# Tuning a nanobody against an arginine-rich face of a bacterial iron transporter

The site on this target, a bacterial iron transporter, posed two chemical problems at once. Several flexible, positively charged arginines lay beside a small nonpolar patch of leucine and proline, with glutamates at its edges. A binder had to cover the patch while finding partners for any charged groups it shielded from water.

Target sequence: MTVLGDLDPGQRARVQHVRCEPRVRRRLLEMGLLPGTEIEVIRRAPMGDPIEVRLRGYSLSLRHAEAAGVEVSPRSESVRAGRPSTASPLPAE

Starting nanobody (VHH): QVQLVESGGGLVQAGGSLRLSCAASGSISDIDIEGWYRQAPGKQRELVAAITYAGSLAYADSVKGRFTLSRDNAKNTVYLQMNSLKPEDTAVYYCNVKMDRDYWGQGTQVTVSS

Co-folded model of the target and the binder:
């Protein structure tokens, strides 16, 4: 069973369950993190928290506890460009 | 304290239709998400369709355009209308309701013959 918190930058997945406690679950649903949503992990802070994920058209930052409650199906088709695009214009911090 | 009663499964020819029902009863509180999952032999359970408390709908890509999820709030019942069924839709279908905890139905077999 894979959770969002276990994914590395560049990995894509589809949300299967949001299993957080009810208050957290409601908040994640309001932010658009719904069953069936495609997500991509963009970056992780050096301490692993927060985790930035891309949904369709926008990004969210999630705490570890939030990401641990989101079950996902990893997408095996995560494509690495034939030419490295790690120099993509990600905000350097 | 919450019971889910599933109905509507069965055997159907490819191209046919079935309508699944999931009626919730008991101590019903604020429902966050409800919907259907399915599991075929040797495969992982997968989302089929879900609806949130705010009315947002989600469908698996494999069923979009063929399956329709609807809800009758007065009866605390969700329905899954399954049209244009394919043998690949063969699975045990489970109703799921997220309230104070996860509640699951016992599952209903859907078998689509070619």
């Amino acid at each position: 069973m894979t959770v969002l918190g276990d994914l590395d930058p560049g990995q894509r997945a589809r949300v299967q369950h949001v299993r957080c406690e009810p208050r957290v679950r409601r908040r994640l649903l309001e932010m658009g993190l719904l069953p069936g949503t495609e997500i991509e992990v963009i970056r992780r802070a050096p301490m692993g928290d927060p985790i930035e994920v891309r949904l369709r058209g926008y990004s969210l930052s999630l705490r570890h506890a939030e990401a641990a409650g989101v079950e996902v199906s990893p997408r095996s088709e995560s494509v690495r460009a034939g030419r490295p695009s790690t120099a993509s214009p990600l905000p350097a911090e | 304290q919450v019971q889910l009663v599933e109905s509507g499964g069965g055997l159907v020819q490819a191209g046919g239709s079935l309508r699944l029902s999931c009626a919730a009863s008991g101590s019903i509180s604020d429902i966050d998400i409800e919907g259907w999952y399915r599991q075929a032999p040797g495969k992982q359970r997968e989302l089929v369709a879900a609806i949130t408390y705010a009315g947002s709908l989600a469908y698996a890509d494999s069923v979009k355009g063929r399956f329709t999820l609807s809800r009758d709030n007065a009866k605390n019942t969700v329905y899954l209308q399954m049209n244009s069924l394919k043998p690949e839709d063969t699975a045990v279908y489970y109703c799921n309701v997220k309230m104070d905890r996860d509640y699951w139905g016992q599952g209903t077999q859907v078998t689509v013959s070619s």

All structures and outcomes here were computed by modelling and comparing complexes, and none was measured. Numbering runs sequentially along each chain rather than following an antibody scheme. A script chose the substitutions and applied them to the parent, meaning the best design up to that point.

In the starting model, binder D32, D61 and D102 paired with target arginines, while binder I33, L47, A50 and Y53 gathered around target L29 and P35. Binder Y37, K98 and W104 lay against target H17.

## Variant 1: D30N, D32N and D100N

Three binder aspartates became neutral amides. D32, in CDR1, had rested against target R25 and formed salt bridges with R25 and R26. D30 had only grazed target R26, and D100 target P22.

According to the model, the combination likely weakened binding greatly, and the starting design remained the parent. No reliable binding geometry emerged. Losing charge opposite the arginines was a plausible cause, although the three substitutions could not be separated.

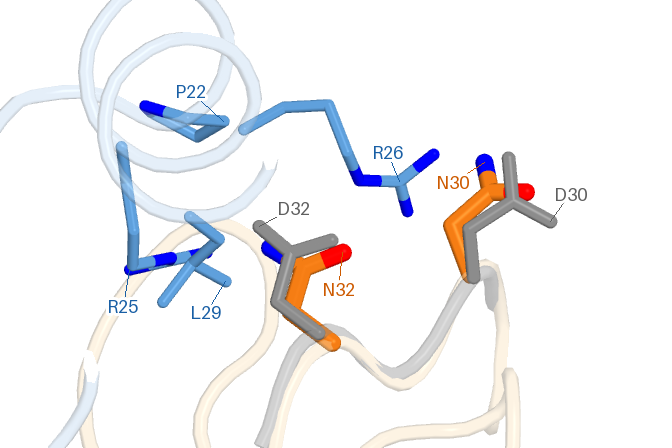
Binder D32N and D30N on the parent's pose near target P22, R25, R26 and L29, with old side chains gray, new ones orange and target residues blue. Here and below, any dashes link polar atoms that lie close in one sampled model; the description keeps to bonds found in a majority of the models.

## Variant 2: D32Y, A50I and N96Q

Here a tyrosine replaced the binder's partner for target R25 and R26. Binder A50, which had sat against target P35, grew larger, as did N96, which had skimmed target H17.

This binder fell far short of the parent in the prediction and could not be placed with confidence. Lost salt bridges or crowding near target P35 could each have contributed.

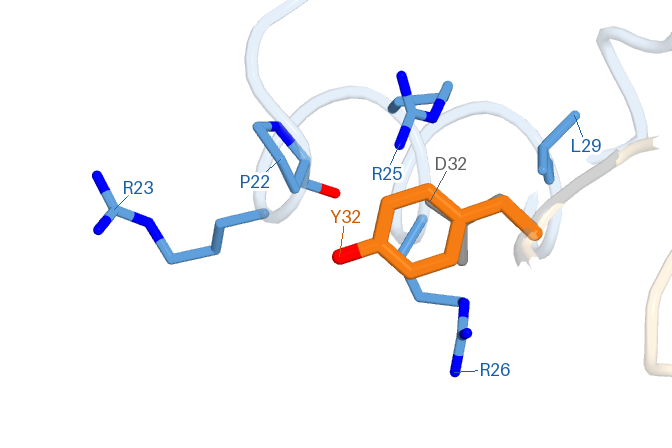
Binder D32Y on the parent's pose, with target P22, R23, R25, R26 and L29.

## Variant 3: D102E

Binder D102, in CDR3, had formed a salt bridge with target R19. Glutamate kept the charge and added one methylene group.

On its own, D102E appeared to favor binding strongly in the model, and this variant became the parent. E102 paired with the same arginine. Its extra reach may have allowed a more relaxed salt bridge, but the contacts alone did not explain so large a gain.

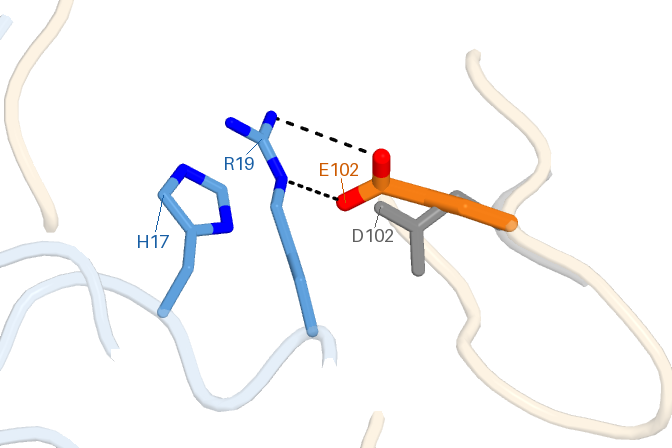
Binder D102E beside target H17 and R19.

## Variant 4: Y53R, A54D and K98R

In the new parent, binder Y53 lay against target R26 and L29, while A54 had no stable contact. Binder K98 hydrogen-bonded to target H17 and leaned on H17, V18 and R25.

Against the target, these substitutions made for a much worse predicted binder, with no dependable pose. An arginine at binder position 53 might have repelled target R26, though the other two changes could also have mattered.

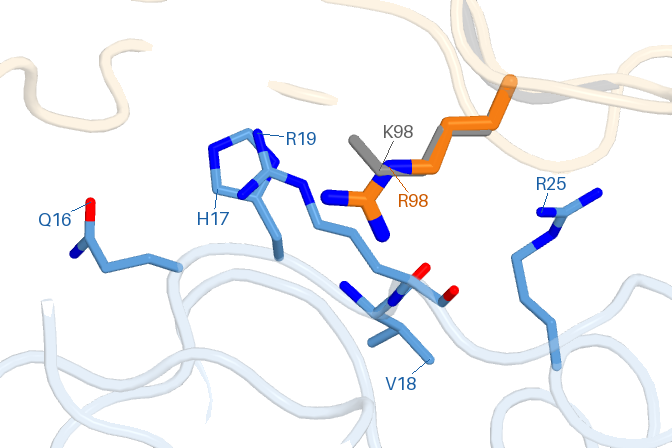
Binder K98R on the parent's pose, with target Q16, H17, V18, R19 and R25.

## Variant 5: A54S

This substitution added a hydroxyl to binder A54, a CDR2 residue that made no consistent contact with the target.

The model suggested that A54S likely left binding about the same, and it was not kept. The serine found no steady partner either, presumably because it sat too far from the target in this pose.

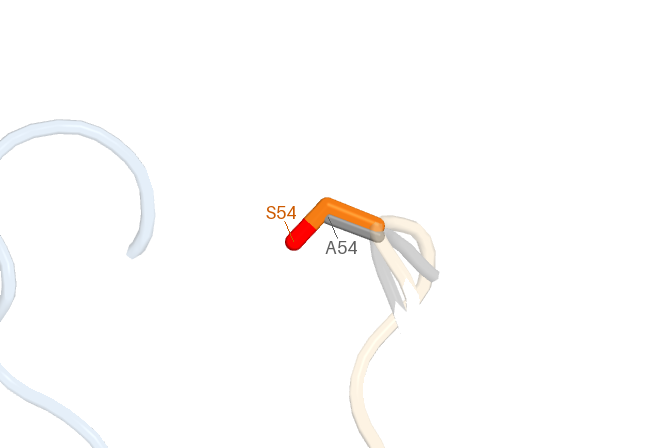
Binder A54S, with no target residue near enough to draw.

## Variant 6: D32M

Binder D32 bridged to target R25 and R26 and, in this parent, also nestled against target L29. Methionine offered a longer, uncharged side chain.

The binder bearing D32M was predicted to underperform the parent by a wide margin, and its placement became uncertain. This single change suggested that nonpolar surface could not stand in for the carboxylate facing the two arginines.

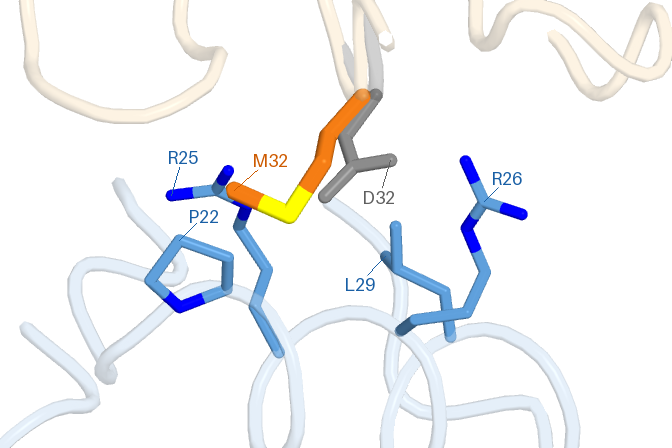
Binder D32M on the parent's pose, near target P22, R25, R26 and L29.

## Variant 7: D32E, I33Y and Y53D

The binder acid facing target R25 and R26 was lengthened, and two neighbors of target L29 changed with it. Of these, binder I33 had also touched target P35, and binder Y53 target R26.

Taken together, the substitutions appeared to disfavor binding in the model, so the parent stayed. The nanobody adopted a different pose, in which E32 paired with target R25 alone and D53 took over target R26. Binder Y33 covered target L29, L34 and P35. These reasonable-looking contacts did not explain the decline, although the new orientation may have fitted less well overall.

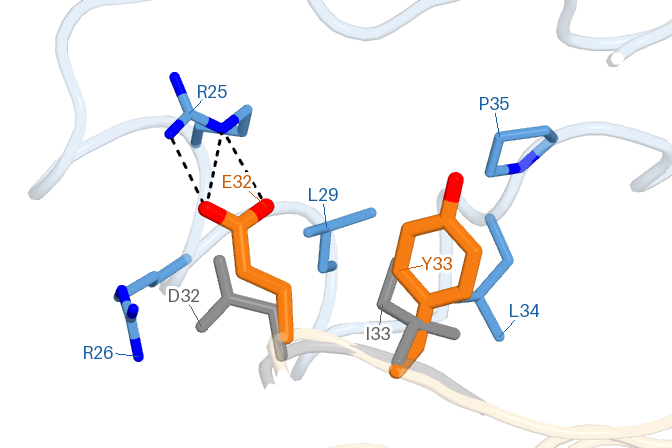
Binder I33Y and D32E with target R25, R26, L29, L34 and P35, the parent overlaid on the variant's pose.

## Variant 8: D32E, I33P and K98T

D32E, opposite the target's arginine pair, came with two other substitutions. Proline replaced binder I33, which had covered target L29 and P35, and threonine replaced binder K98, which had reached target H17, V18 and R25.

The result was a far poorer binder in the prediction, without a trustworthy pose. Proline may have distorted CDR1, and threonine lacked the reach of lysine, but no single cause was isolated.

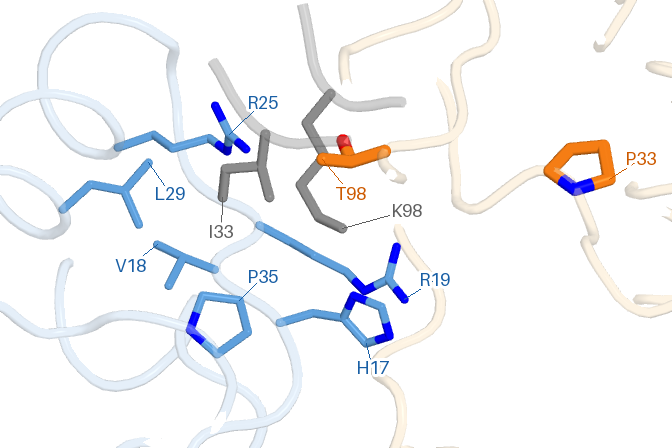
Binder K98T and I33P with target H17, V18, R19, R25, L29 and P35.

## Variant 9: I28V, Y53K and S56T

Binder I28 had no lasting target contact, Y53 rested on target R26 and L29, and S56 just brushed target L34.

By the model's account, this set likely diminished binding sharply, and no clear complex formed. As in variant 4, a positive charge at binder position 53 would have faced target R26. Repulsion was again a reasonable suspicion, though neither variant tested it alone.

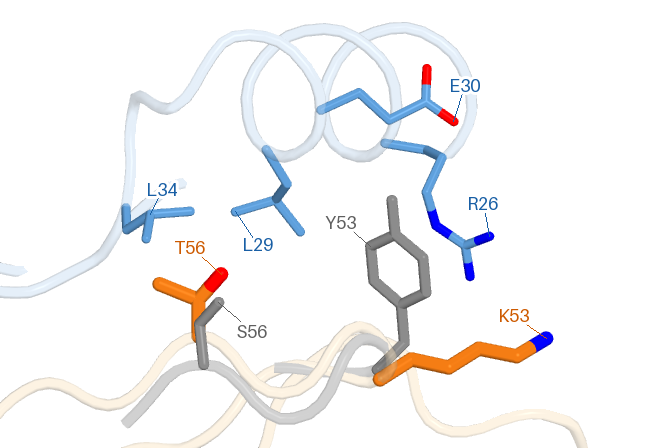
Binder S56T and Y53K on the parent's pose, with target R26, L29, E30 and L34.

## Variant 10: M99F

Binder M99, in CDR3, had hydrogen-bonded to target R25 through its backbone. Phenylalanine replaced its flexible side chain with a rigid ring.

The M99F binder trailed the parent badly in the computed comparison. Yet the backbone hydrogen bond survived, and binder E102 even gained a hydrogen bond to target H17 and packing against target R19. The contacts did not account for the loss.

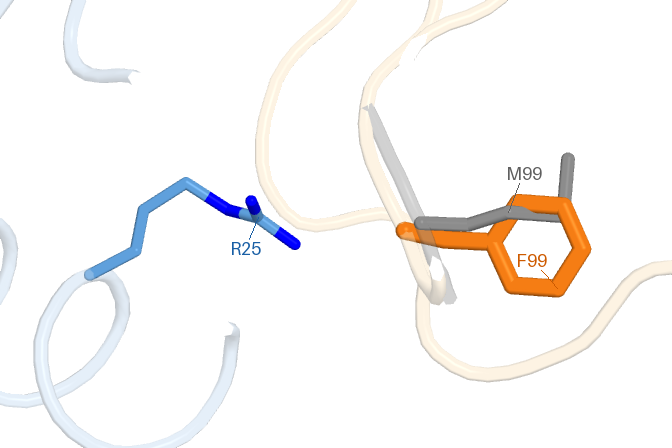
Binder M99F beside target R25.

## Variant 11: D32E

This time the only change was one extra methylene in the binder acid that paired with target R25 and R26.

In isolation, D32E appeared to disfavor modelled binding heavily, leaving no convincing pose. Charge alone was evidently insufficient, and the shorter aspartate probably positioned its carboxylate better. E32 had found a salt bridge in variant 7, but with other substitutions and in another pose. The same lengthening thus had opposite predicted effects at binder positions 32 and 102.

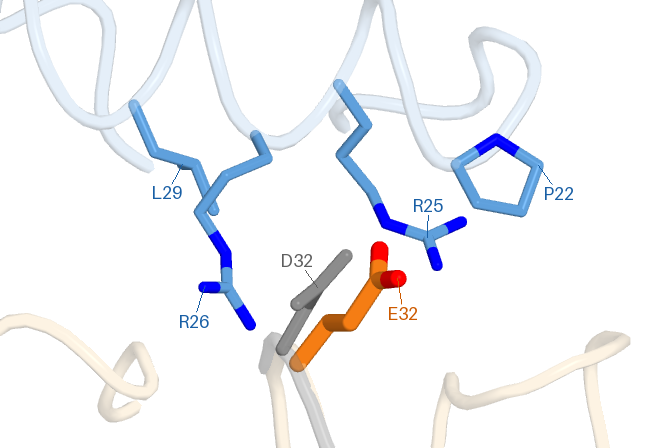
Binder D32E on the parent's pose, facing target P22, R25, R26 and L29.

## Variant 12: E102S

Binder E102, the salt-bridge partner of target R19, became a short, neutral serine.

E102S made for a much weaker predicted binder, which the model could not dock confidently. Glutamate had now fared better than both aspartate and serine here, consistent with this pose needing both charge and reach toward target R19.

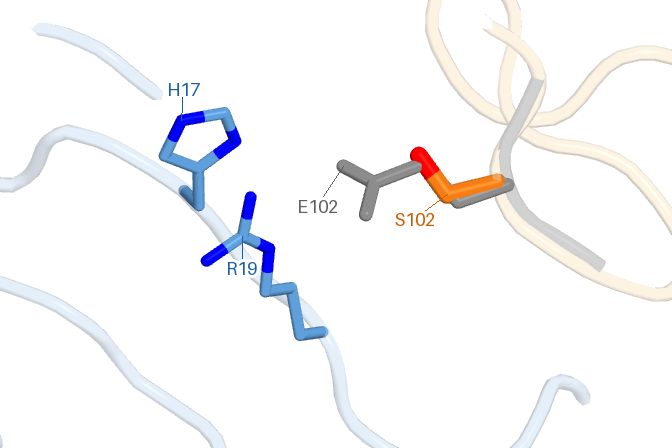
Binder E102S on the parent's pose, beside target H17 and R19.

## Variant 13: D32Q

Glutamine, which can hydrogen-bond but carries no charge, replaced the binder aspartate that engaged target R25, R26 and L29.

The model indicated that D32Q likely reduced binding severely, and it gave no reliable pose. Being both longer and neutral, glutamine lacked the two properties that seemed to suit aspartate to this spot.

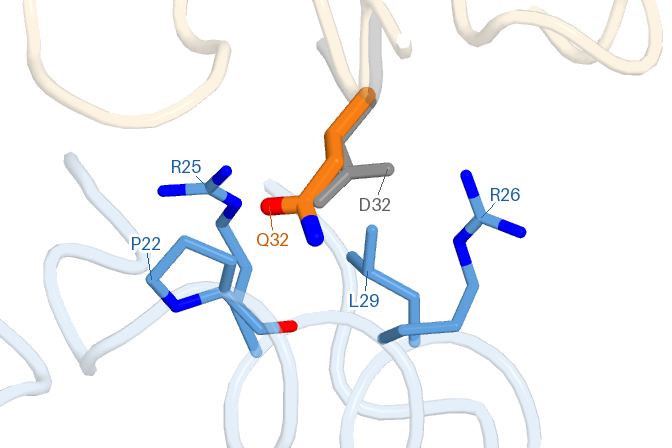
Binder D32Q on the parent's pose, with target P22, R25, R26 and L29.

## Variant 14: D32L, Y53F and D100E

Leucine took the place of binder D32 opposite the target's arginine pair. Binder Y53, against target R26 and L29, lost its hydroxyl, and binder D100, marginally in contact with target P22, was lengthened.

This binder was predicted to perform far below the parent, with no settled orientation. Given the single substitutions at position 32, D32L was the leading suspect, and little could be concluded about its companions.

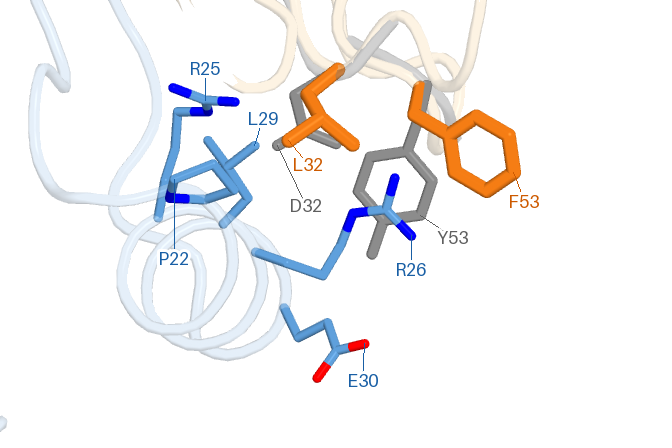
Binder D32L and Y53F on the parent's pose, with target P22, R25, R26, L29 and E30.

## Variant 15: A58I

Binder A58, in CDR2, had made only glancing contact with target P35 and G36. Isoleucine added branched, nonpolar bulk.

By itself, A58I appeared strongly unfavorable for predicted binding, and no credible pose remained. A side chain branching so near the backbone may have crowded the target loop while offering its polar groups no hydrogen bonds.

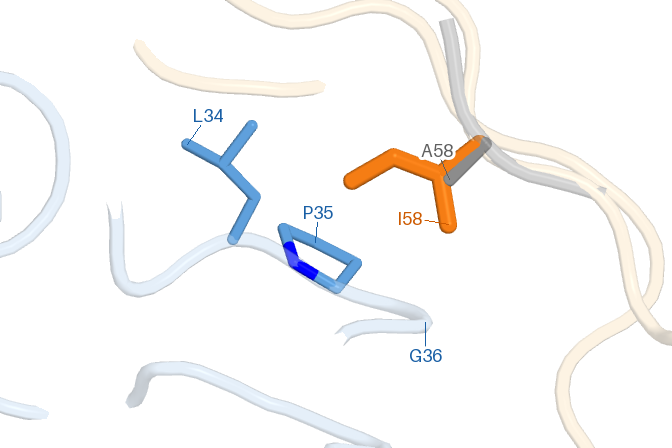
Binder A58I on the parent's pose, beside target L34, P35 and G36.

## Variant 16: D32Q, I33L and T52L

D32Q, opposite target R25 and R26, was combined with two leucines. One replaced binder I33, which lay on target L29 and P35, and the other replaced binder T52, which scarcely reached target L34.

The trio made for a far worse binder in the model, again without a well-defined pose. D32Q alone had already caused a large drop, so this showed only that the leucines did not rescue it.

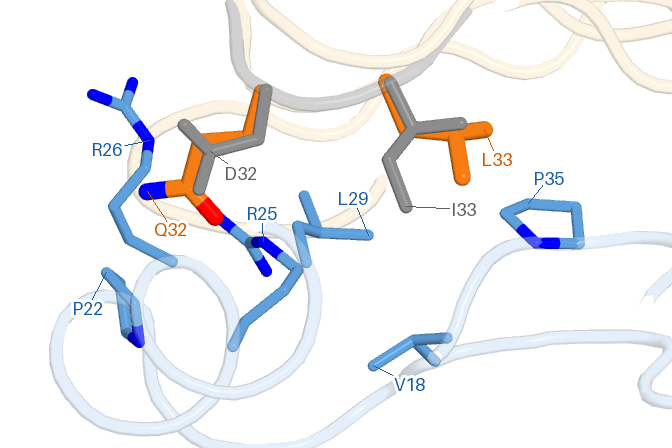
Binder D32Q and I33L on the parent's pose, with target V18, P22, R25, R26, L29 and P35.

## Variant 17: A54S, S56I and A58N

All three substitutions fell in the binder's CDR2. A54 had lacked a steady contact, S56 had lightly touched target L34, and A58 had grazed target P35 and G36.

From what the model said, the combination likely enhanced binding, and it became the parent. The pose shifted. Binder S54 hydrogen-bonded to target E30 through both backbone and side chain, and I56 settled against target E30 and L34. Binder N58 lay against target L34 and hydrogen-bonded to target T37, R56 and the backbone of P35.

Elsewhere, binder I33 gained contact with target L34, while T52 met target L29 and hydrogen-bonded to target E30. In exchange, binder D32 stopped packing against target R25, and binder Y37 lost its hydrogen bonds to target Q16 and H17.

The gain probably came from CDR2 covering the nonpolar patch while satisfying its polar rim, though no one substitution could be credited. A54S alone had been neutral, so its new bonds seemed to depend on the shift. At position 58, asparagine offered hydrogen bonds that isoleucine could not.

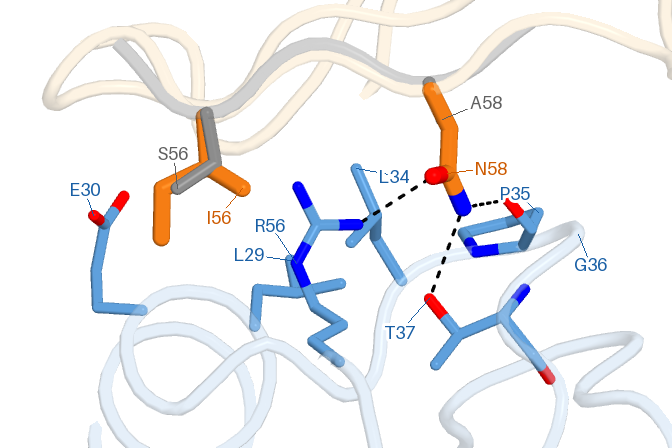
Binder A58N and S56I with target L29, E30, L34, P35, G36, T37 and R56, the previous parent overlaid on the variant's pose.

## The resulting design and what the predictions favored

The best design overall carried A54S, S56I, A58N and D102E. It was predicted to bind far better than the starting nanobody, with moderate confidence in the modelled interface.

Final sequence: QVQLVESGGGLVQAGGSLRLSCAASGSISDIDIEGWYRQAPGKQRELVAAITYSGILNYADSVKGRFTLSRDNAKNTVYLQMNSLKPEDTAVYYCNVKMDREYWGQGTQVTVSS

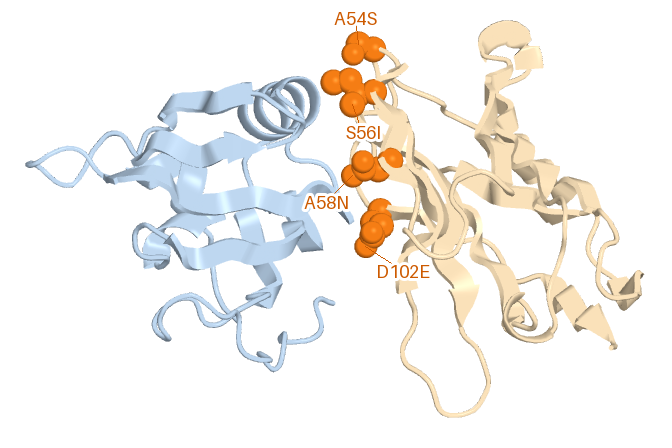
The whole final complex, with the target pale blue, the binder pale orange and side chains that differ from the start as orange spheres.

The predictions most consistently favored aspartate at binder position 32, facing target R25 and R26. They also preferred glutamate at 102, although its salt bridge to target R19 was not among the final pose's main contacts. Binder I33, L47 and I56 supplied nonpolar cover for the patch formed by target L29, L34 and P35. Around it, small polar residues at binder positions 52, 54 and 58 hydrogen-bonded to target E30, T37 and R56. Binder Y53, K98 and M99 stayed against the arginine pair, and binder D61 paired with target R14.

The predictions argued against lengthening or neutralizing binder D32, and against serine at 102, phenylalanine at 99 or isoleucine at 58. Positive charge at 53 also looked unfavorable, though it was tested only in combinations. Overall, they favored acids of the appropriate length opposite the target's arginines, next to a nonpolar contact bordered by hydrogen bonds.